The target was a bacterial DUF3253 domain-containing protein: MSKASDAAPDVNIQEREIETRMLELLGQRSPGSSICPSDVARSLASEERAWRALMEPVRSTAESLARRGVVRVTQGTSDVDLSQPVKGPVRIRRGADWPE

The starting antibody Fv, numbered sequentially along its heavy (H:) and light (L:) chains, was: VH: DVQLQESGPSLVKPSQTLSLTCSVTGDSRNIFGWSWIRKFPGNRLEYMGYVDFFGETYYNPSLKSRISITRDTSKNQYYLDLNSVTTEDTATYYCANLLLEYWGQGTLVTVSA VL: DIVLTQSPATLSVTPGNSVSLSCRASQSIGAFLHWYQQKSHESPRLLIKYEDTLESGIPSRFSGSGSGTDFTLSINSVETEDFGMYFCQQSSVSTGTFGGGTKLEIK

The predicted pose of the binder on its target:
């Protein structure tokens, strides 16, 4: 419902770039498939030091989209909450509110 | 293999609203955000704003009282409205994806009495 | 607001020689700096993304480097098709900003 620039929070275009790339990669896969956070980071930067530095922002973006239902973050068949410490690799999947 | 094409008037009078359409063809299933950029005479580029995958917009503060970016996803079309134009709005207008990887060919809009 | 200052404004070069184009940001933007080429009557073309990552299809004679505020586009052994405008663009904050451009022209 907010339409004015005064109603919009500060926007970090870096976060929008990460979100956009994540959605693109996941949308390129079949609906039941998943990607890992490093797939997103590597799609934004090819040099290892650079894409490793993006891993934390990518995980933060996945958490944000999961809160909105757009994606799910999983280990195996279980959803996990990245706002808490999580051991081991995670997968990013389409959520119930995935844009169709 | 996605193609972007700007369309709209090439001449607009001062105080009118400049309205442009970006039509997207080809495989755009995996593009989730769209931007408008303009190039002034003298080769200065200005990022105008974008609409993201949620339909939320962000506008360059220098334009925020005059600019509107909207979309019709069923037509795969994205729209720019710029109100109350002056001759200083004469520019070539481009649409692009949010990541600025795919660009339309540009359309020159002249604002003149 | 972030200002990107490109220098020089014009750079004249004989084909075969190498050049470096500078882009300086008024504040740190990390690696969120991209380089575009625009030839007459053409749309901008992405060359380098995220400071140093070459876009697919761009010749390897182009390379990028930087340090968060000072960025360089290098062209090794300039070819005649390389003449035109070069712009840097940041995507770290706000709507993103373009630099004022460097014109690369034949000497």
């Amino acid at each position: 419902m907010s339409k004015a620039s005064d109603a919009a929070p500060d926007v970090n275009i870096q976060e929008r770039e990460i979100e956009t790339r994540m959605l693109e990669l996941l949308g390129q896969r079949s609906p039941g498939s998943s990607i890992c956070p490093s797939d997103v980071a590597r799609s934004l930067a090819s040099e290892e030091r650079a894409w490793r530095a993006l891993m934390e922002p990518v995980r933060s973006t996945a958490e944000s989209l999961a809160r909105r239902g757009v994606v799910r973050v999983t280990q195996g068949t279980s959803d996990v909450d990245l706002s808490q410490p999580v051991k081991g690799p995670v997968r990013i999947r389409r959520g119930a509110d995935w844009p169709e | 293999d996605v193609q972007l094409q700007e369309s709209g008037p090439s001449l607009v009078k001062p105080s009118q609203t400049l309205s442009l359409t970006c039509s997207v063809t080809g495989d755009s299933r995996n593009i989730f955000g769209w931007s408008w950029i303009r190039k002034f005479p003298g080769n200065r580029l200005e990022y105008m704003g974008y609409v993201d995958f949620f339909g939320e917009t962000y506008y360059n503060p220098s334009l925020k009282s005059r600019i509107s970016i909207t979309r019709d996803t069923s037509k795969n079309q994205y729209y720019l409205d710029l109100n109350s134009v002056t001759t200083e709005d004469t520019a070539t207008y481009y649409c692009a994806n949010l990541l600025l990887e795919y660009w339309g060919q540009g359309t020159l809009v002249t604002v003149s009495a | 607001d972030i200002v990107l200052t490109q220098s020089p404004a014009t750079l004249s070069v004989t084909p075969g020689n190498s050049v470096s184009l500078s882009c300086r940001a008024s504040q740190s933007i990390g690696a969120f700096l991209h380089w575009y080429q625009q030839k007459s009557h053409e749309s901008p073309r992405l060359l380098i993304k995220y400071e140093d990552t070459l876009e697919s299809g761009i010749p390897s004679r182009f390379s990028g480097s930087g340090s968060g505020t000072d960025f360089t586009l290098s062209i090794n052994s300039v070819e005649t098709e390389d003449f035109g405008m070069y712009f840097c663009q940041q995507s770290s904050v706000s709507t993103g900003t373009f630099g004022g451009g460097t014109k690369l022209e034949i000497k």

All structures and effects described here were computed rather than measured, with each outcome resting on a predicted interface score.

## Trial 1

H:p.Asp52Glu/H:p.Leu98Ile/L:p.Tyr50Gly was predicted to diminish binding greatly. In the starting baseline, H:Asp52 in CDR-H2 formed a salt bridge with target Arg16 (residues without a prefix are the target's). H:Leu98 grazed Arg16 and Thr20, while L:Tyr50 in CDR-L2 hydrogen-bonded to Glu17 and rested on Leu44. Glycine could supply neither tyrosine contact, but the mutant could not be placed reliably, leaving the cause uncertain.

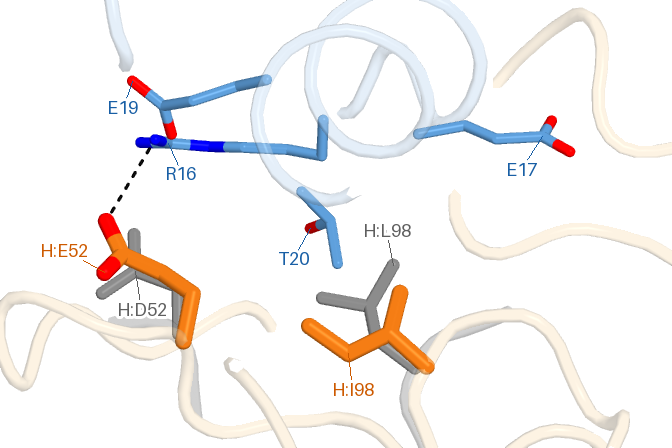
H:p.Asp52Glu/H:p.Leu98Ile near Arg16, Glu17, Glu19 and Thr20, with old side chains gray, new ones orange and target residues blue. In every panel, a dashed line is a polar contact in that particular model; the text counts only contacts that most of the models share.

## Trial 2

H:p.Glu56Asp/L:p.Ala31Val/L:p.Asp52Ser was expected to be a much stronger binder and became the baseline. Where alanine had made no lasting contact, L:Val31 in CDR-L1 reached a hydrophobic patch of Ala50, Ala53 and Leu54. L:Ser52 replaced a like-charge approach to Glu47 with a hydrogen bond, and neighbouring L:Glu51 paired with Arg49. These gains plausibly outweighed the bridges to Arg16 lost by H:Asp52 and the shortened H:Asp56, which still held Arg68.

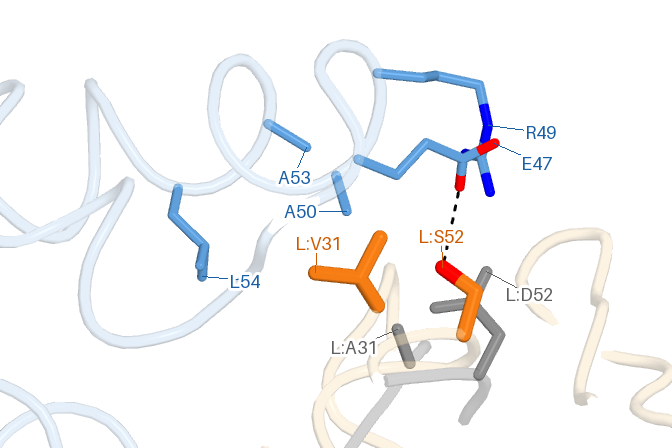
L:p.Ala31Val/L:p.Asp52Ser beside Glu47, Arg49, Ala50, Ala53 and Leu54.

## Trial 3

H:p.Ile31Asn/L:p.His34Asn/L:p.Ser52His was far less likely to bind, by the model. H:Ile31 and L:His34 had only brushed Glu24 and Glu17, respectively, whereas L:Ser52 had bonded to Glu47. No dependable pose emerged to show which mutation mattered.

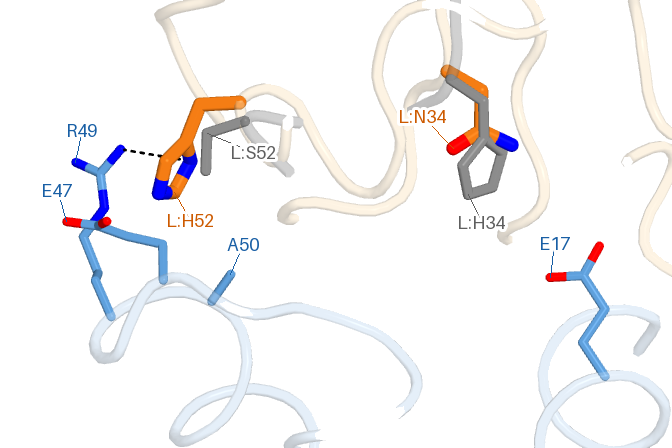
L:p.Ser52His/L:p.His34Asn with Glu17, Glu47, Arg49 and Ala50.

## Trial 4

H:p.Phe32Leu/H:p.Asp52Thr/L:p.Leu33Phe was predicted to bind more tightly and was carried forward. H:Leu32 in CDR-H1 preserved the packing against Leu23 and Glu24. Neutral H:Thr52 removed a negative charge beside Glu19, and L:Phe33, like the leucine before it, made no stable target contact. Elsewhere, H:Tyr47 reached Ile13 and H:Phe54 reached Leu23. The benefit could not be assigned to one mutation.

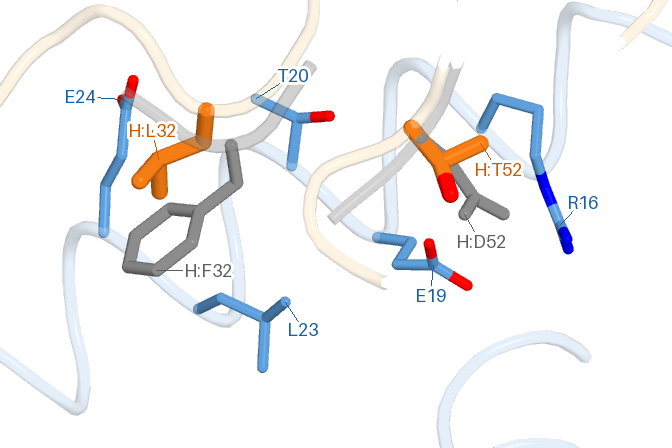
H:p.Phe32Leu/H:p.Asp52Thr facing Arg16, Glu19, Thr20, Leu23 and Glu24.

## Trial 5

H:p.Phe53Arg/L:p.Glu51Ile/L:p.Thr53Ser was markedly inferior by the score. H:Arg53 lost the ring's contact with Pro99, and uncharged L:Ile51 gave up the salt bridge to Arg49. L:Ser53 kept its contact with Ala45 and added hydrogen bonds to the Ser46–Glu47 loop, which apparently could not compensate.

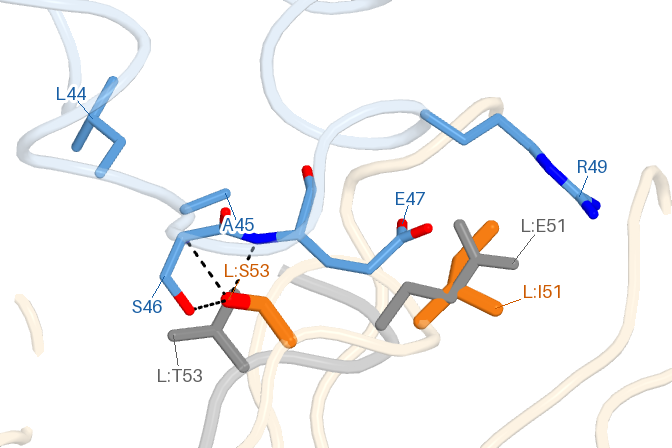
L:p.Thr53Ser/L:p.Glu51Ile along the stretch from Leu44 to Glu47, with Arg49.

## Trial 6

H:p.Thr52Asp/L:p.Thr95Leu/L:p.Gly96Ala left predicted binding essentially unchanged and was not adopted. H:Asp52 again put a like charge near Glu19, while L:Leu95 and L:Ala96 in CDR-L3 only skimmed the target around Ile13. Either the repulsion was mild or other gains, such as H:Leu99 meeting Thr20, offset it.

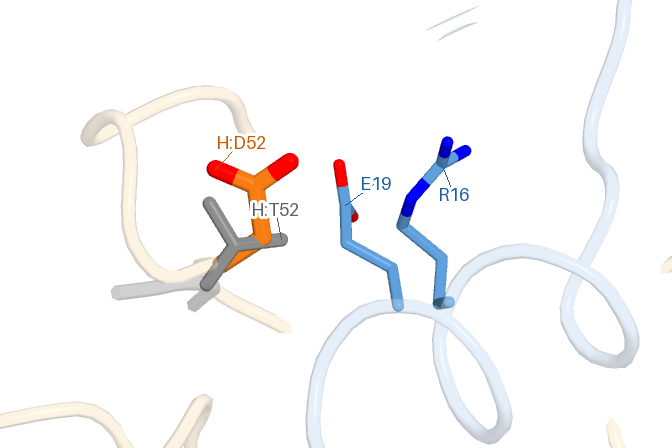
H:p.Thr52Asp near Arg16 and Glu19.

## Trial 7

H:p.Tyr50Phe/L:p.Tyr50Phe/L:p.Thr53Ile was expected to be a far weaker binder. Each mutation deleted a hydroxyl. H:Tyr50 had lain against Ile13 and Arg16, L:Tyr50 had bonded to Glu17, and L:Thr53 had bonded to the Ser46 backbone. Lost hydrogen bonds were a plausible cause, though the modelled complex was too uncertain to confirm it.

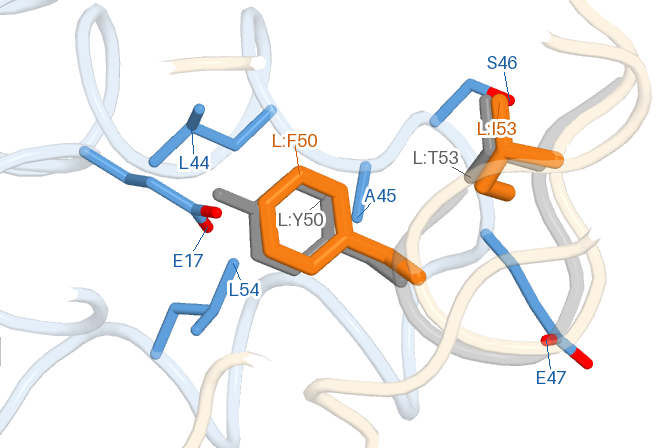
L:p.Tyr50Phe/L:p.Thr53Ile with Glu17, Leu44, Ala45, Ser46 and Leu54.

## Trial 8

By the model, L:p.Tyr50Trp/L:p.Thr53Pro/L:p.Ser92Asn was much less likely to bind. L:Trp50 lay against Glu17 and Leu44 but lacked tyrosine's hydrogen bond and its Leu54 contact. L:Pro53 lost the bond to Ser46, and L:Asn92 the bond to Gln14. Mere proximity seemed a poor substitute for these polar pairings.

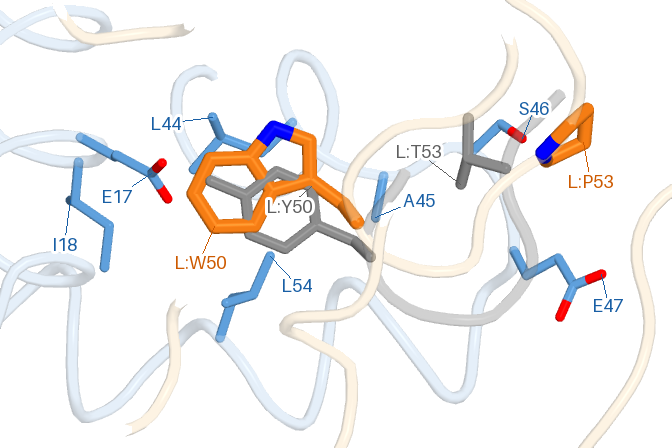
L:p.Tyr50Trp/L:p.Thr53Pro among Glu17, Leu44, Ser46, Glu47 and Leu54.

## Trial 9

Binding was predicted to diminish sharply with L:p.Phe32Leu/L:p.Thr53Pro/L:p.Ser94Tyr. L:Phe32 in CDR-L1 had spanned Gln14, Ile18, Leu54 and Pro57, whereas the smaller leucine reached only Gln14, suggesting that the site suited a broad ring. L:Pro53 kept a backbone bond to Ser46 but left Ala45. L:Tyr94, like the serine, made only glancing contacts.

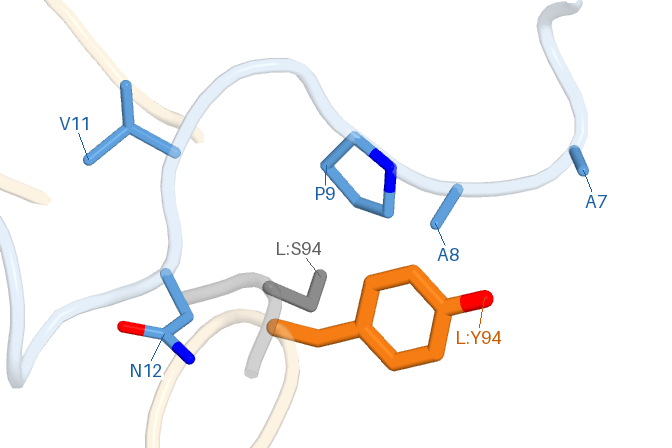
L:p.Ser94Tyr near Ala7, Ala8, Pro9, Val11 and Asn12.

## Trial 10

H:p.Leu32Phe/L:p.Gly30Asn was superior by the score and became the baseline. The restored H:Phe32 rested on Leu23 but not Glu24, and L:Asn30 made a faint new contact with Ala53. These local changes explained little. Packing gained elsewhere may have helped: H:Thr52 on Arg16, H:Leu99 on Thr20 and L:Ser91 on Ile13.

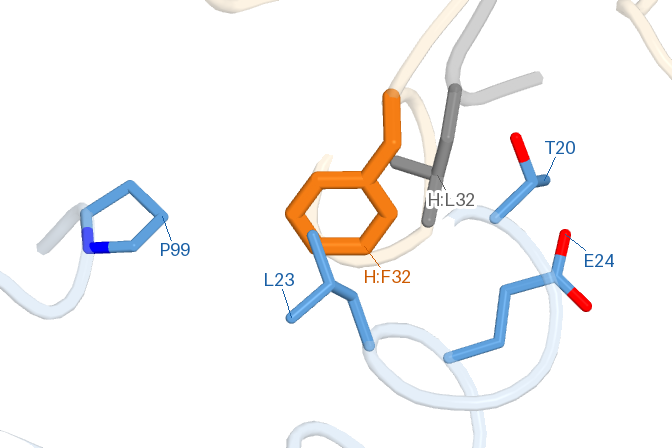
H:p.Leu32Phe beside Thr20, Leu23, Glu24 and Pro99.

## Trial 11

H:p.Leu99Ile/L:p.Tyr50Phe was predicted to bind far more weakly. In CDR-H3, the β-branched H:Ile99 kept Glu17 and Thr20 but lost Arg21. L:Phe50 still covered Leu44 and Leu54 but could not hydrogen-bond to Glu17. Although L:His34 picked up a bond to that carboxylate, the result suggested that the tyrosine hydroxyl, the leucine shape or both mattered.

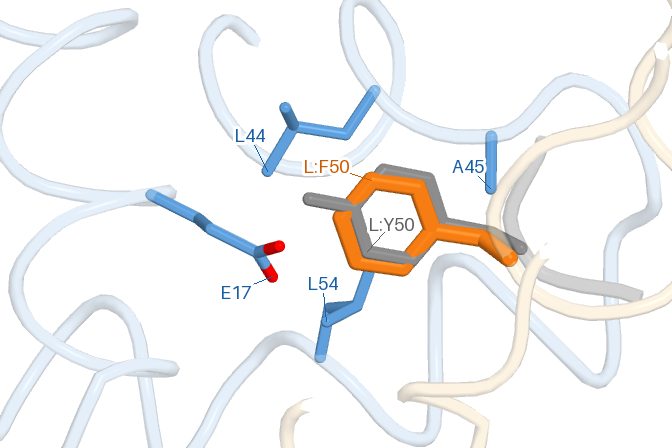
L:p.Tyr50Phe with Glu17, Leu44, Ala45 and Leu54.

## Trial 12

H:p.Tyr50Met/H:p.Phe54Ile/H:p.Leu98Asp was expected to be a weaker binder. Replacing the CDR-H2 rings cost hydrophobic contacts: H:Met50 lost Ile13 and H:Ile54 lost Val70. H:Asp98 traded packing on Arg16 and Glu17 for contact and a hydrogen bond with Thr20, and the H:Glu101 bridge to Arg21 disappeared. The new polar contact apparently fell short of these losses.

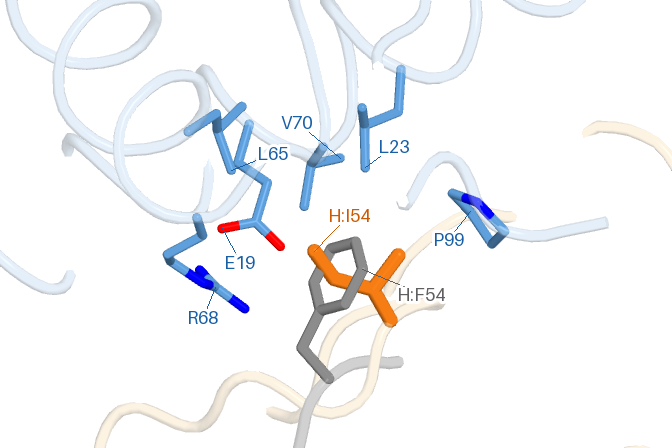
H:p.Phe54Ile among Glu19, Leu23, Leu65, Arg68, Val70 and Pro99.

## Trial 13

H:p.Leu99Val/L:p.Phe32Met/L:p.Ser94Gly was greatly inferior by the score. H:Val99 retained leucine's partners, while L:Met32 exchanged Leu54 for Glu17. In the baseline, L:Ser94 in CDR-L3 had hydrogen-bonded to Asp10 and to the backbone of Asp10, Asn12 and Ile13. Glycine, more flexible and without a hydroxyl, lost this network, probably loosening the hold on the target's N-terminal segment.

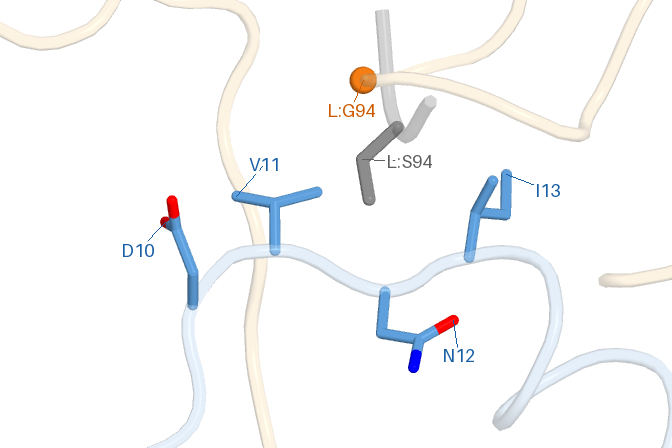
L:p.Ser94Gly beside Asp10, Val11, Asn12 and Ile13.

## Trial 14

H:p.Phe53Met/H:p.Glu101Gly/L:p.Ser94Gly was less likely to bind, by the model. H:Met53 shifted from Pro99 to Leu23, and L:Gly94 again lost the serine's network. H:Gly101 removed an unfavourable approach to Glu24, but also the salt bridge to Arg21. The relief, if any, seemed smaller than the combined cost.

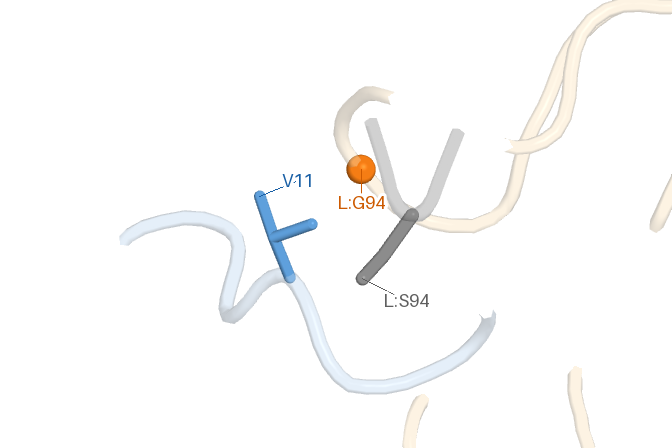
L:p.Ser94Gly near Val11, with the old binder laid onto the new pose.

## Trial 15

H:p.Arg29Ile/H:p.Phe32Tyr/L:p.Glu51Val was predicted to diminish binding. H:Ile29 lost only a marginal contact with Gly27. H:Tyr32 bonded to Glu24 but left hydrophobic Leu23, and L:Val51 could not pair with Arg49. As in trial 5, a new hydrogen bond did not appear to repay lost packing and charge pairing.

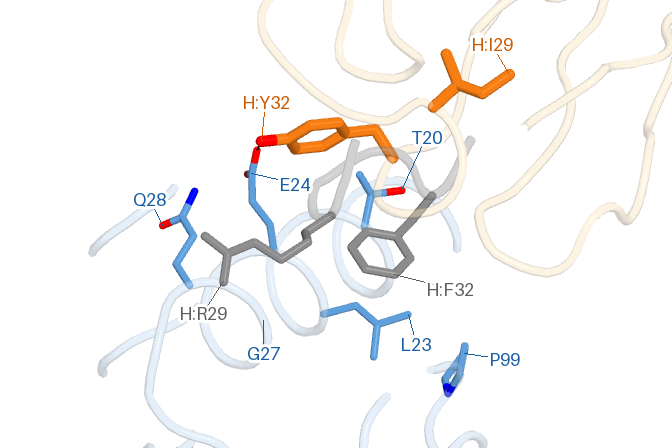
H:p.Phe32Tyr/H:p.Arg29Ile near Leu23, Glu24, Gly27 and Gln28.

## Trial 16

L:p.Phe32Leu/L:p.Tyr50Arg/L:p.Ser91Met was expected to be a much weaker binder. L:Arg50 formed a salt bridge with Glu17, but both it and L:Leu32 lost Leu54. L:Met91 stayed on Ile13 without serine's hydrogen bond to Glu17. The pose shifted and CDR-H3 lost packing, suggesting that charge complementarity could not replace the fit of the original residues.

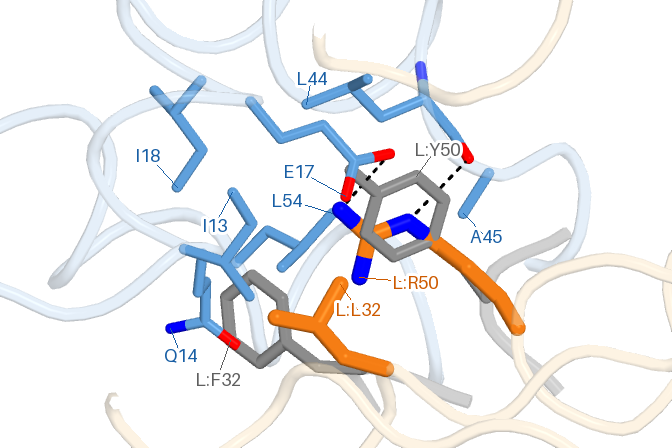
L:p.Tyr50Arg/L:p.Phe32Leu among Ile13, Gln14, Glu17, Leu44 and Leu54.

## Trial 17

L:p.Val31Ile/L:p.Glu51Val/L:p.Val93Ile was predicted to bind much more weakly. L:Ile31 covered the same patch as valine, gaining no partner from its extra carbon. L:Val51 again forfeited Arg49, L:Ile93 left Pro9, and L:Ser94 lost its backbone pairing with Asp10. Disturbance of both CDR-L2 and CDR-L3 may have accounted for the size of the drop.

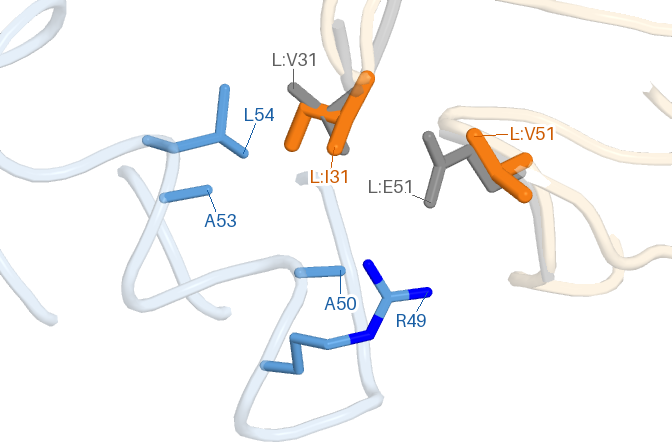
L:p.Val31Ile/L:p.Glu51Val with Arg49, Ala50, Ala53 and Leu54.

## Trial 18

By the score, H:p.Thr52Tyr/L:p.Ser52Arg/L:p.Ser92Met was far inferior. H:Tyr52 added a hydrogen bond to Glu19, but nearby H:Asp56 lost its bridge to Arg68, perhaps through crowding. L:Arg52 paired with Glu47 at the price of approaching positively charged Arg49. L:Met92 preserved the backbone bond to Gln14.

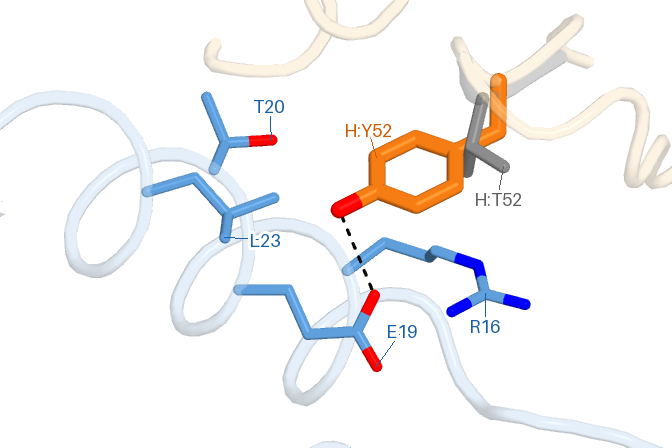
H:p.Thr52Tyr facing Arg16, Glu19, Thr20 and Leu23.

## The resulting design

The design from trial 10 was the best overall and was expected to be a much stronger binder than the start. It carried H:p.Asp52Thr/H:p.Glu56Asp/L:p.Gly30Asn/L:p.Ala31Val/L:p.Leu33Phe/L:p.Asp52Ser.

Its sequence was: VH: DVQLQESGPSLVKPSQTLSLTCSVTGDSRNIFGWSWIRKFPGNRLEYMGYVTFFGDTYYNPSLKSRISITRDTSKNQYYLDLNSVTTEDTATYYCANLLLEYWGQGTLVTVSA VL: DIVLTQSPATLSVTPGNSVSLSCRASQSINVFFHWYQQKSHESPRLLIKYESTLESGIPSRFSGSGSGTDFTLSINSVETEDFGMYFCQQSSVSTGTFGGGTKLEIK

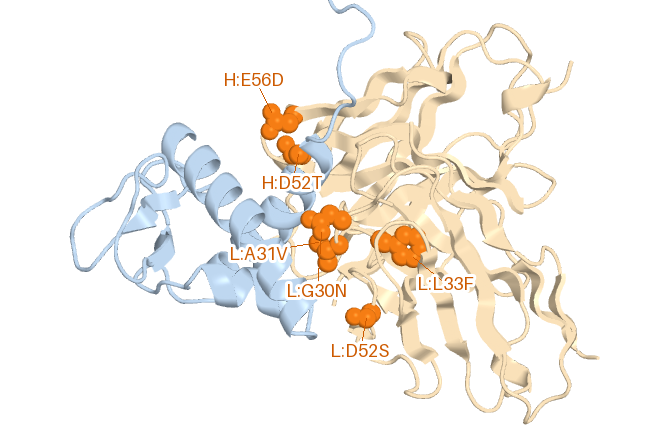
The final complex, with the target pale blue, the binder pale orange and side chains differing from the start as orange spheres.

## What the target wants

Because mutations came in groups, these preferences were inferred. On the light chain, the predictions favored L:Tyr50, whose ring covered Leu44 and Leu54 while its hydroxyl bonded to Glu17. Every design that replaced it fared much worse. They also favored hydrophobic L:Val31 and aromatic L:Phe32 around Leu54, acidic L:Glu51 opposite Arg49, and small hydroxyl residues at L:52, L:53, L:91 and L:94 for hydrogen bonds to Glu47, Ser46, Glu17 and Asp10, respectively.

On the heavy chain, they favored aromatic rings at H:32, H:50, H:53 and H:54 over Ile13, Leu23, Val70 and Pro99. Leucines at H:98 and H:99 suited the helix bearing Glu17, and a compact residue suited H:52. Acids at H:56 and H:101 matched Arg16, Arg68 and Arg21.

The predictions disfavored stripping hydrogen-bonding hydroxyls, removing paired charges, putting bulky or charged residues at L:52, and giving up hydrophobic packing for an isolated polar contact.